# Reading a nanobody interface, swap by swap

Our target is an HPt domain-containing protein from Paracoccaceae, possibly just one domain of it: MAAITRLEPSESIAVDCSAVATLFRTHGSLLAEDVLMGHVEQITDRIAALDAAIGTPGCAPIAETARMLSGLATEIGLTSLAHTLTAVAQAETAGNHAAVPALWNRVKRIGDLSLVRLWDMPQLRM

Our starting binder is a nanobody: QVQLQESGGGLVQPGGSLRLSCAASGSVSRFNIMGWYRQTPGNQRELVATIRTLGYKEYADSLKGRFTISRENAENTVYLQMNSLKPEDTAIYYCKYTQLPPRSGEYEYWGQGTQVTVSS

Backbone model:
Amino acid sequence: MAAITRLEPSESIAVDCSAVATLFRTHGSLLAEDVLMGHVEQITDRIAALDAAIGTPGCAPIAETARMLSGLATEIGLTSLAHTLTAVAQAETAGNHAAVPALWNRVKRIGDLSLVRLWDMPQLRM
Amino acid sequence: QVQLQESGGGLVQPGGSLRLSCAASGSVSRFNIMGWYRQTPGNQRELVATIRTLGYKEYADSLKGRFTISRENAENTVYLQMNSLKPEDTAIYYCKYTQLPPRSGEYEYWGQGTQVTVSS
Repeated sequence: MAAITRLEPSESIAVDCSAVATLFRTHGSLLAEDVLMGHVEQITDRIAALDAAIGTPGCAPIAETARMLSGLATEIGLTSLAHTLTAVAQAETAGNHAAVPALWNRVKRIGDLSLVRLWDMPQLRM
Repeated sequence: QVQLQESGGGLVQPGGSLRLSCAASGSVSRFNIMGWYRQTPGNQRELVATIRTLGYKEYADSLKGRFTISRENAENTVYLQMNSLKPEDTAIYYCKYTQLPPRSGEYEYWGQGTQVTVSS
């Protein structure tokens, strides 16, 4: 069995501008910002809770939570974050527990960098 | 309007360990970057480590492996675990807080610093 070596693209973090634009058309600027921030808060709170559980072996439904968070990230256009959360869920479901910690560190990095991209969007510029 | 309370510095022998902490209070934003910088006399402050809201960490290359940054978001507190300390780690260690998103006005805050002295 070959050791797993993954070449990750060093591409910029992707945010789906269409999803963000749709949110703003649906709600208007002020309410859309509030809705988007609510999603971000739920994603960040749940990542923080799961982070504690990953550090405590055997504690949590990692795959189910990661899938739910991937759905939330998709709804607000955080495409790279959603993809990485899906990879966590897939690794956990496949029993590839050795891959989960590295993938989880990528979730945290991509999540934090996705917020940078989100704050830079025209609809949210301050 | 953000206040930073640093603690954990002191005198330690080479090879020893210290744990610094920094608690942020006041108008603390939900999204922020917290971290540690250090300064020796006559030199600029240099990065030691930062940690973002979701736990993304960055370290100065020379310190990776010996120092570990962590945070407790519920308490707005950041920690720096410093192991295998060397005399060249002697410096004043400053906590830094950066508000996100950046706003016009003050969005970066510094603590008063805590002295770490590693003496043989």

We number sequentially along each chain, without an antibody numbering scheme. The structures and effects we discuss all come from computation, not from experiment.

Let's look at the site, which lies on the target's helices. From the binder's CDR1, Arg30 meets the target's Glu41 and Asp45, while Phe31 rests on its Met37, Val40, Thr44, Leu115 and Trp119. In CDR2, the backbone from Thr53 to Tyr56 hydrogen-bonds to the target's Asp112, with the binder's Arg52 alongside. From CDR3, Pro101 touches the target's Trp119.

Every swap is in the binder. Each trial is built on, and compared with, the best design so far, which we call the baseline.

## Trial 1: p.Leu54Tyr and p.Tyr56Glu

With p.Leu54Tyr and p.Tyr56Glu in place, the binder is predicted to bind far worse. In the baseline, Leu54 nestles against the target's Thr44, Ile47, Gly111 and Asp112, and Tyr56 lies on its Arg109 and Asp112. The variant has no reliable pose. Tyrosine may be too bulky, or glutamate may repel Asp112, but we cannot separate the two. We keep the starting design.

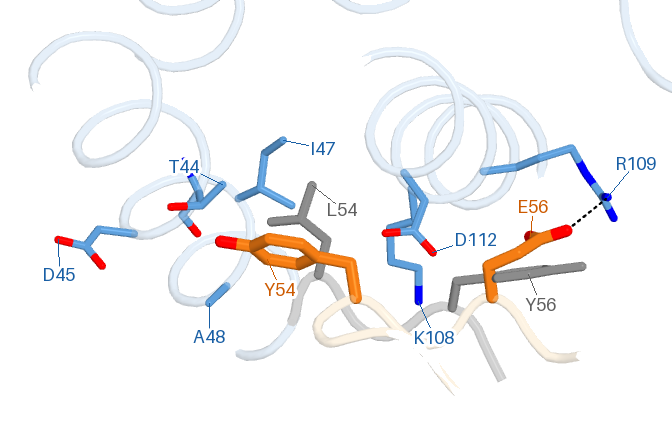
Here are p.Leu54Tyr and p.Tyr56Glu near the target's Thr44, Ile47, Arg109 and Asp112, with old side chains gray, new ones orange and target residues blue. These views use one predicted model apiece and draw its polar contacts as dashes; the description keeps to bonds found in a majority of the models.

## Trial 2: p.Arg30Lys

Carrying p.Arg30Lys, the binder is about unchanged in predicted binding. Lysine gives up arginine's hydrogen bond to the backbone of the target's Glu41, yet still leans on that residue and keeps the salt bridge to Asp45. A long, positive side chain seems sufficient here. With nothing gained, Arg30 stays.

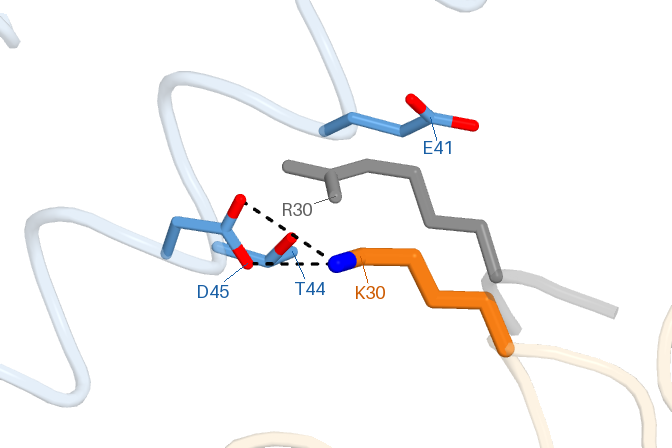
We see p.Arg30Lys beside the target's Glu41, Thr44 and Asp45.

## Trial 3: p.Pro101Ser and p.Glu106Arg

For the variant with p.Pro101Ser and p.Glu106Arg, the predicted affinity improves. Ser101 only grazes the target's Trp119, but the binder's Pro102 now settles against that ring. Where Glu106 had no lasting partner, Arg106 forms a salt bridge with the target's Asp120, and the binder's Arg103 gains one with Glu33.

Reversing a charge near an acidic surface makes sense, and removing a proline may let CDR3 rearrange, so either swap could contribute. Both go into the new baseline.

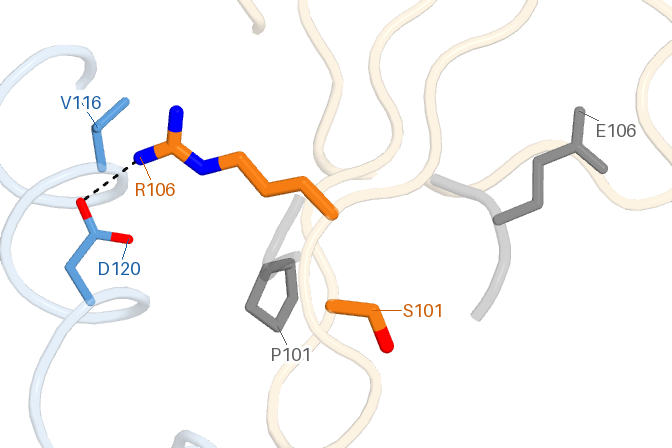
With the old binder laid onto the new pose, p.Pro101Ser and p.Glu106Arg appear near the target's Val116 and Asp120.

## Trial 4: p.Arg30Gln and p.Thr53Asp

The variant with p.Arg30Gln and p.Thr53Asp shows a large loss in computed affinity. It cannot be placed on the target with confidence. Glutamine lacks the charge that pairs Arg30 with the target's Asp45, and aspartate brings a negative charge to a residue whose backbone bonds to the target's Asp112. Either could hurt, and we keep neither.

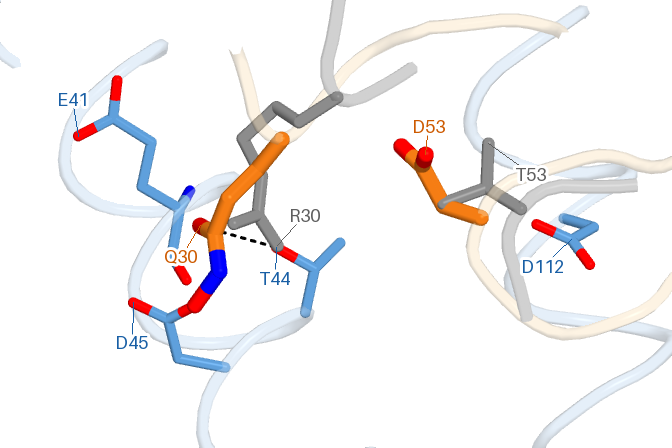
This view shows p.Arg30Gln and p.Thr53Asp with the target's Glu41, Asp45 and Asp112.

## Trial 5: p.Pro102Lys

Following p.Pro102Lys, the binder is expected to bind far less tightly. The baseline's Pro102 sits against the target's Met37, Trp119 and Leu124, whereas the lysine variant finds no dependable pose. A compact, nonpolar ring probably suits these oily neighbours better than a flexible, charged chain, and it may also stiffen the loop. Proline stays.

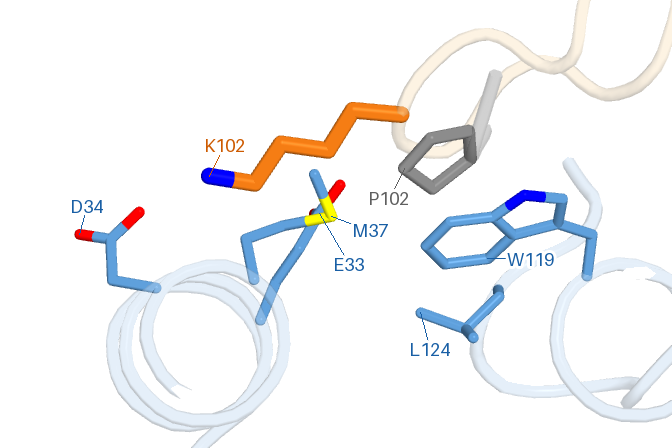
Laid onto the baseline's pose, p.Pro102Lys appears near the target's Met37, Trp119 and Leu124.

## Trial 6: p.Arg30His

If the binder takes on p.Arg30His, its modelled engagement is severely impaired. Arginine's contacts with the target's Glu41 and Asp45 give way to an uncertain pose. Histidine is shorter and mostly neutral, so, remembering that lysine is tolerated, we can infer a need for positive charge, reach or both. The baseline stands.

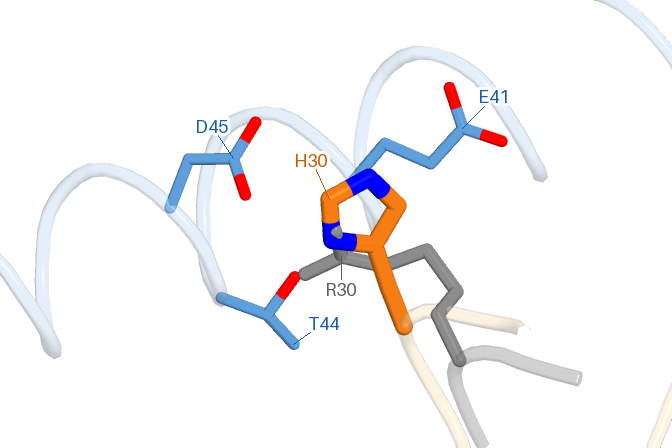
Here p.Arg30His is drawn with the target's Glu41, Thr44 and Asp45.

## Trial 7: p.Arg30Asn and p.Arg106His

With p.Arg30Asn and p.Arg106His, predicted binding is far worse. No convincing pose emerges. These swaps remove the arginines that pair with the target's Asp45 and Asp120. That fits a need for positive charge, though we cannot divide the blame, and both arginines remain in the baseline.

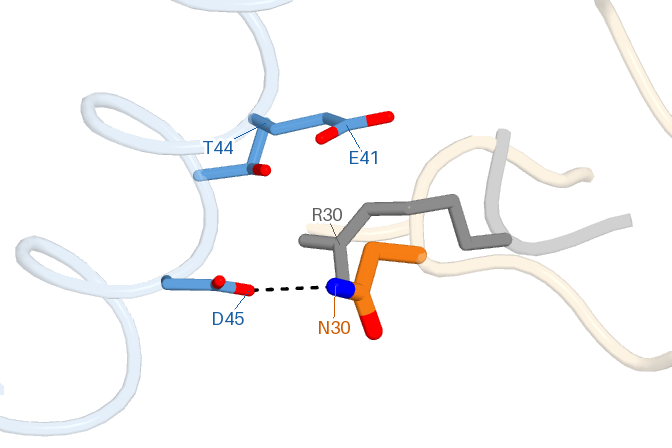
We see p.Arg30Asn next to the target's Glu41, Thr44 and Asp45.

## Trial 8: p.Leu54Tyr and p.Tyr56Ser

Carrying p.Leu54Tyr and p.Tyr56Ser, the binder is greatly impaired in predicted binding. In this baseline, Leu54 also reaches the target's Lys108, and Tyr56 its Leu113; the variant has no trustworthy pose. Serine adds no charge, so repulsion cannot explain both this result and trial 1. Tyr54 is a shared suspect, but both variants also lose the ring at 56. We discard the pair.

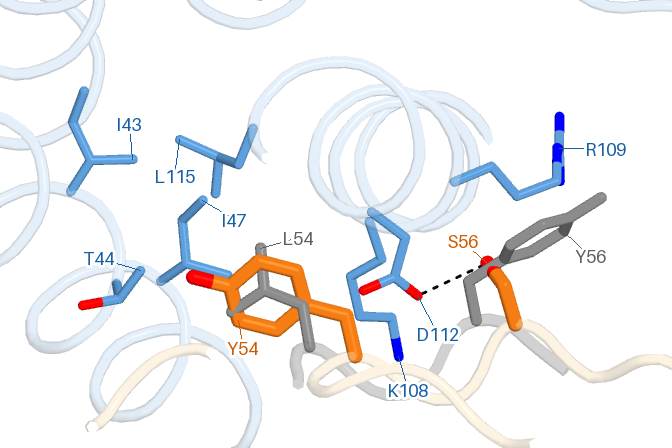
The swaps p.Leu54Tyr and p.Tyr56Ser appear among the target's Thr44, Ile47, Arg109 and Asp112.

## Trial 9: p.Phe31Met

For the p.Phe31Met variant, the computed affinity declines sharply. Methionine keeps phenylalanine's contacts with the target's Val40, Leu115 and Trp119 but misses Thr44, and the binder's Arg103 no longer lies against the target's Glu33. Those modest changes hardly account for such a drop. Perhaps a broad, rigid ring fills this nonpolar patch better than a flexible chain. Phe31 stays.

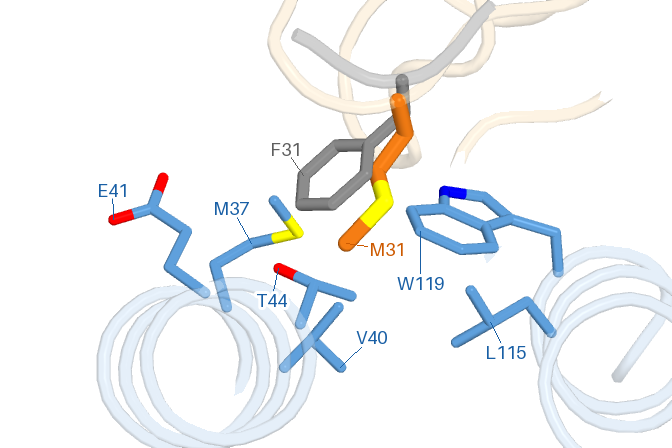
This close-up shows p.Phe31Met with the target's Val40, Thr44, Leu115 and Trp119.

## Trial 10: p.Leu54Trp

The p.Leu54Trp variant suffers a large loss in predicted affinity. Its pose is unresolved, and this time position 54 alone is responsible. Leucine tucks between the target's Thr44, Ile47, Lys108 and Gly111. A large ring may not fit there without pushing the CDR2 backbone off the target's Asp112. We keep leucine.

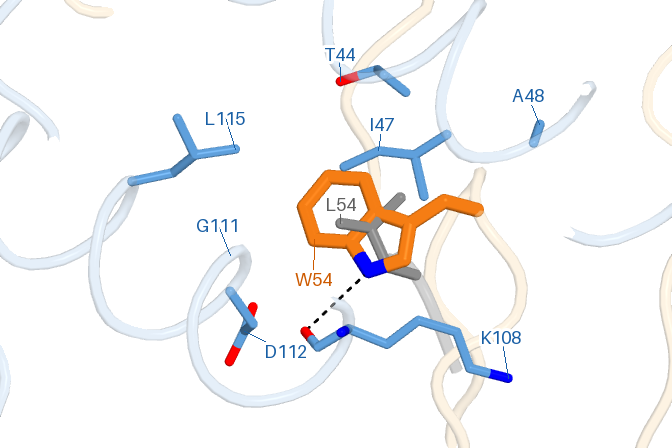
Here is p.Leu54Trp among the target's Thr44, Ile47, Gly111 and Asp112.

## Trial 11: p.Leu54Arg and p.Leu100Arg

Following p.Leu54Arg and p.Leu100Arg, the binder is expected to hold the target far less tightly. Again we get no reliable pose. One leucine normally touches the target's Ile47 and its neighbours, the other its Trp119. Charged replacements may suit these nonpolar contacts poorly, but this trial cannot tell us which matters more. Neither is kept.

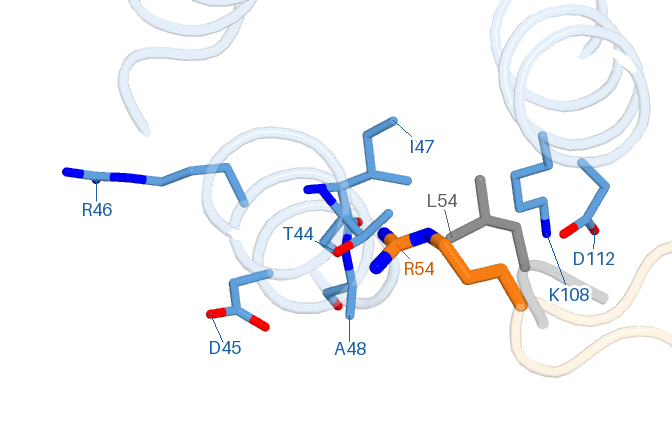
Laid onto the baseline's pose, p.Leu54Arg appears near the target's Thr44, Ile47, Lys108 and Asp112.

## Trial 12: p.Arg103Ser

If the binder takes on p.Arg103Ser, its predicted engagement is impaired. Arg103 forms a salt bridge with the target's Glu33, and its backbone hydrogen-bonds to that of the target's Leu124. Serine keeps neither interaction and merely brushes Glu33 and Met126. It is presumably too short, besides being uncharged, so Arg103 remains.

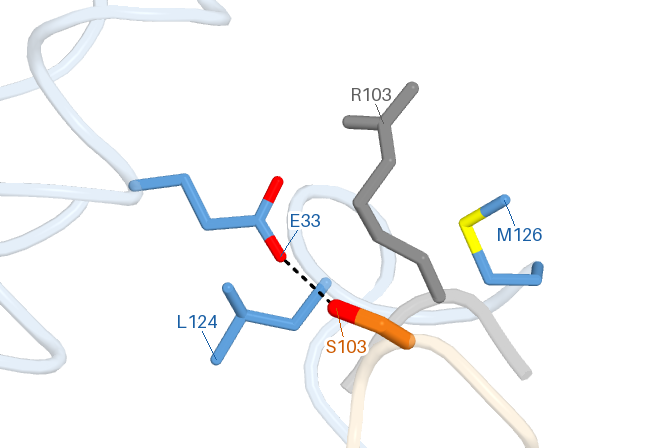
We see p.Arg103Ser with the target's Glu33, Leu124 and Met126.

## Trial 13: p.Leu54Asn

With p.Leu54Asn in place, the binder is modelled to bind far worse. Leucine's snug seat by the target's Ile47 and Gly111 is replaced by no clear pose at all. Asparagine is close to leucine in size but polar, so bulk cannot be the whole story. The position seems to need both moderate size and nonpolar character. The baseline holds.

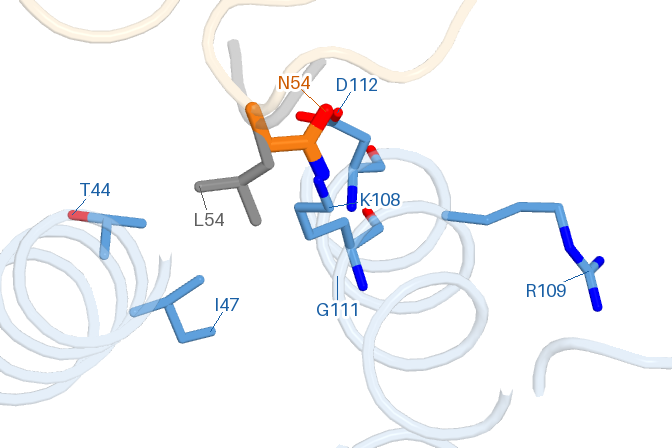
Laid onto the baseline's pose, p.Leu54Asn appears near the target's Thr44, Ile47, Gly111 and Asp112.

## Trial 14: p.Thr53Val and p.Leu100Phe

Carrying p.Thr53Val and p.Leu100Phe, the binder is weaker in predicted binding. Val53 preserves the backbone bond to the target's Asp112, and Phe100 touches its Val116 as well as Trp119. However, the binder's Arg106 loses its salt bridge with the target's Asp120. That loss may outweigh the added packing, although we cannot assign it to either swap. We drop both.

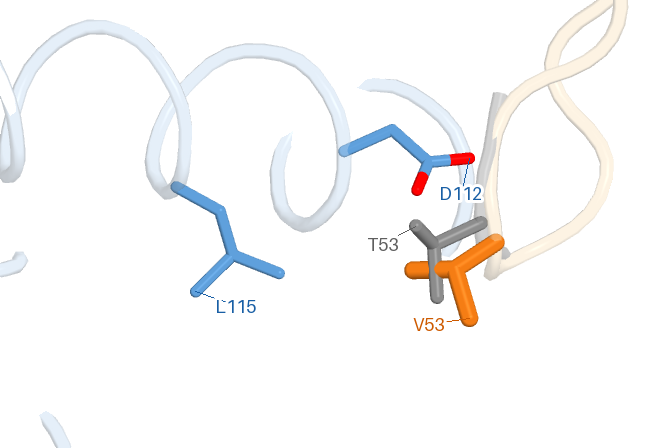
This view shows p.Thr53Val near the target's Asp112 and Leu115.

## Trial 15: p.Tyr56Phe

For the p.Tyr56Phe variant, the predicted affinity declines. Phenylalanine still lies on the target's Arg109 and Asp112 and keeps the backbone bond, but loses touch with Leu113. Only a hydroxyl is missing, and we see no hydrogen bond from it in the baseline, so its value may lie in extra reach. Tyrosine stays.

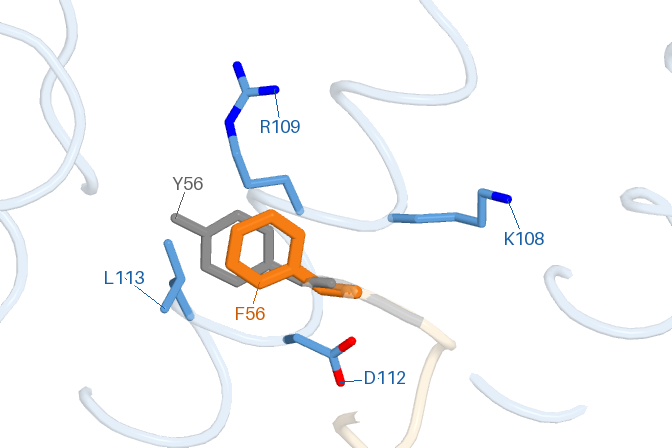
Here p.Tyr56Phe is drawn with the target's Arg109, Asp112 and Leu113.

## Trial 16: p.Leu100Arg and p.Arg106Trp

The variant with p.Leu100Arg and p.Arg106Trp shows a loss in computed affinity. Arg100 maintains contact with the target's Trp119 and adds a hydrogen bond to its backbone, but Trp106 finds no stable partner in place of the target's Asp120. The pose shifts, and the binder's Phe31 leaves the target's Thr44.

The missing salt bridge is a plausible cause, though not an isolated one. Since Arg100 allows a pose here, Arg54 becomes the likelier problem in trial 11. The baseline is unchanged.

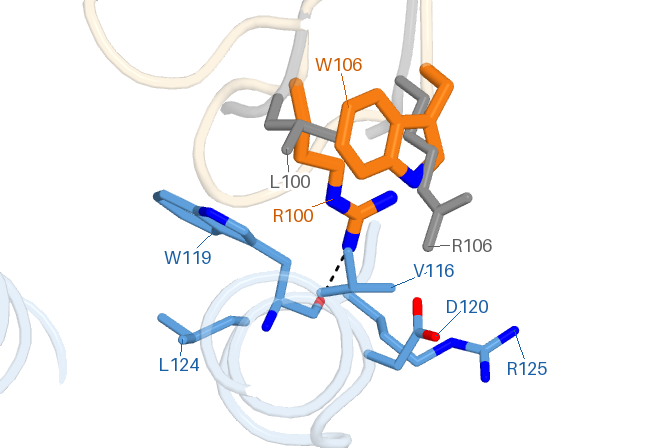
The swaps p.Leu100Arg and p.Arg106Trp appear beside the target's Val116, Trp119 and Asp120.

## Trial 17: p.Arg52Tyr

Following p.Arg52Tyr, the binder is expected to bind far more tightly. Arg52 touches only the target's Asp112, without forming a salt bridge. Tyrosine keeps that contact and extends across the target's Leu113 and Val116. Covering this nonpolar surface with a ring probably explains the gain, which comes even though the binder's Phe31 leaves the target's Leu115 and Trp119. This becomes the baseline.

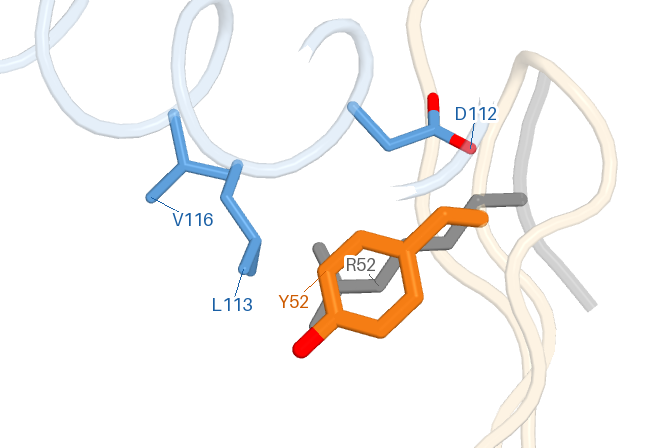
We see p.Arg52Tyr with the target's Asp112, Leu113 and Val116.

## Trial 18: p.Arg30Lys and p.Tyr52Asn

If the binder takes on p.Arg30Lys and p.Tyr52Asn, its predicted engagement is greatly impaired. The pose becomes uncertain. Lysine was tolerated earlier, which points toward small, polar Asn52 failing to cover the target's Leu113 and Val116. Still, Arg30 now hydrogen-bonds to the target's Thr44, so its replacement may matter too. We keep neither swap.

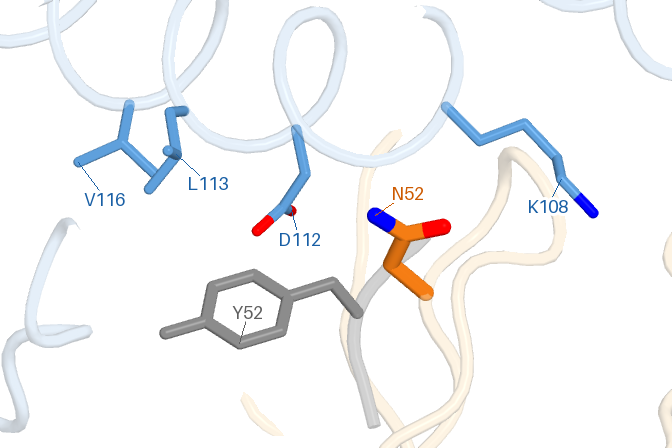
This close-up shows p.Tyr52Asn near the target's Asp112, Leu113 and Val116.

## The resulting design

The best design overall is the one from trial 17, carrying p.Arg52Tyr, p.Pro101Ser and p.Glu106Arg. It has a confidently modelled interface and is predicted to bind far better than the start.

Its sequence is: QVQLQESGGGLVQPGGSLRLSCAASGSVSRFNIMGWYRQTPGNQRELVATIYTLGYKEYADSLKGRFTISRENAENTVYLQMNSLKPEDTAIYYCKYTQLSPRSGRYEYWGQGTQVTVSS

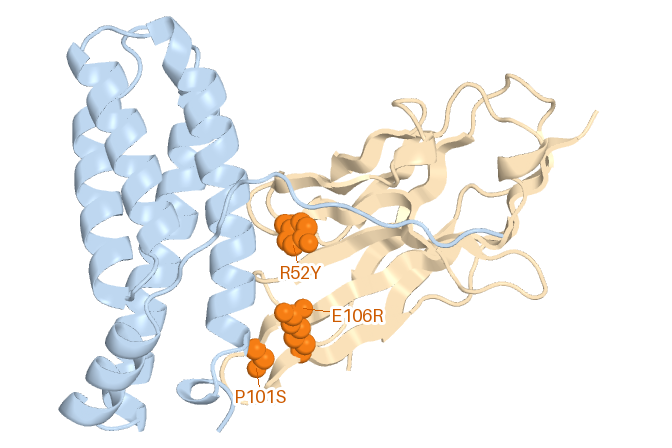
The whole final complex shows the target in pale blue, the binder in pale orange and the side chains that differ from the start as orange spheres.

## What this target wants

The predictions favor a CDR2 backbone that grips the target's Asp112, flanked by well-fitted side chains. On the binder, that means Tyr52 over the target's Leu113 and Val116, Leu54 against its Thr44, Ile47 and Gly111, and Tyr56 along its Arg109 and Leu113. They also favor the binder's Phe31 on the target's Met37 and Val40, with Leu100 and Pro102 against its Trp119.

Around that packing, they favor long, positive side chains facing the target's acids: binder position 30 with Asp45, 103 with Glu33, and 106 with Asp120. Arginine serves at each, and lysine can substitute at 30, at least in the starting design. The evidence for Arg106, like that for Ser101, comes only from paired swaps.

The predictions argue against bulky or polar residues at binder position 54, methionine at 31, lysine at 102, removing the hydroxyl at 56, and giving up those positive charges.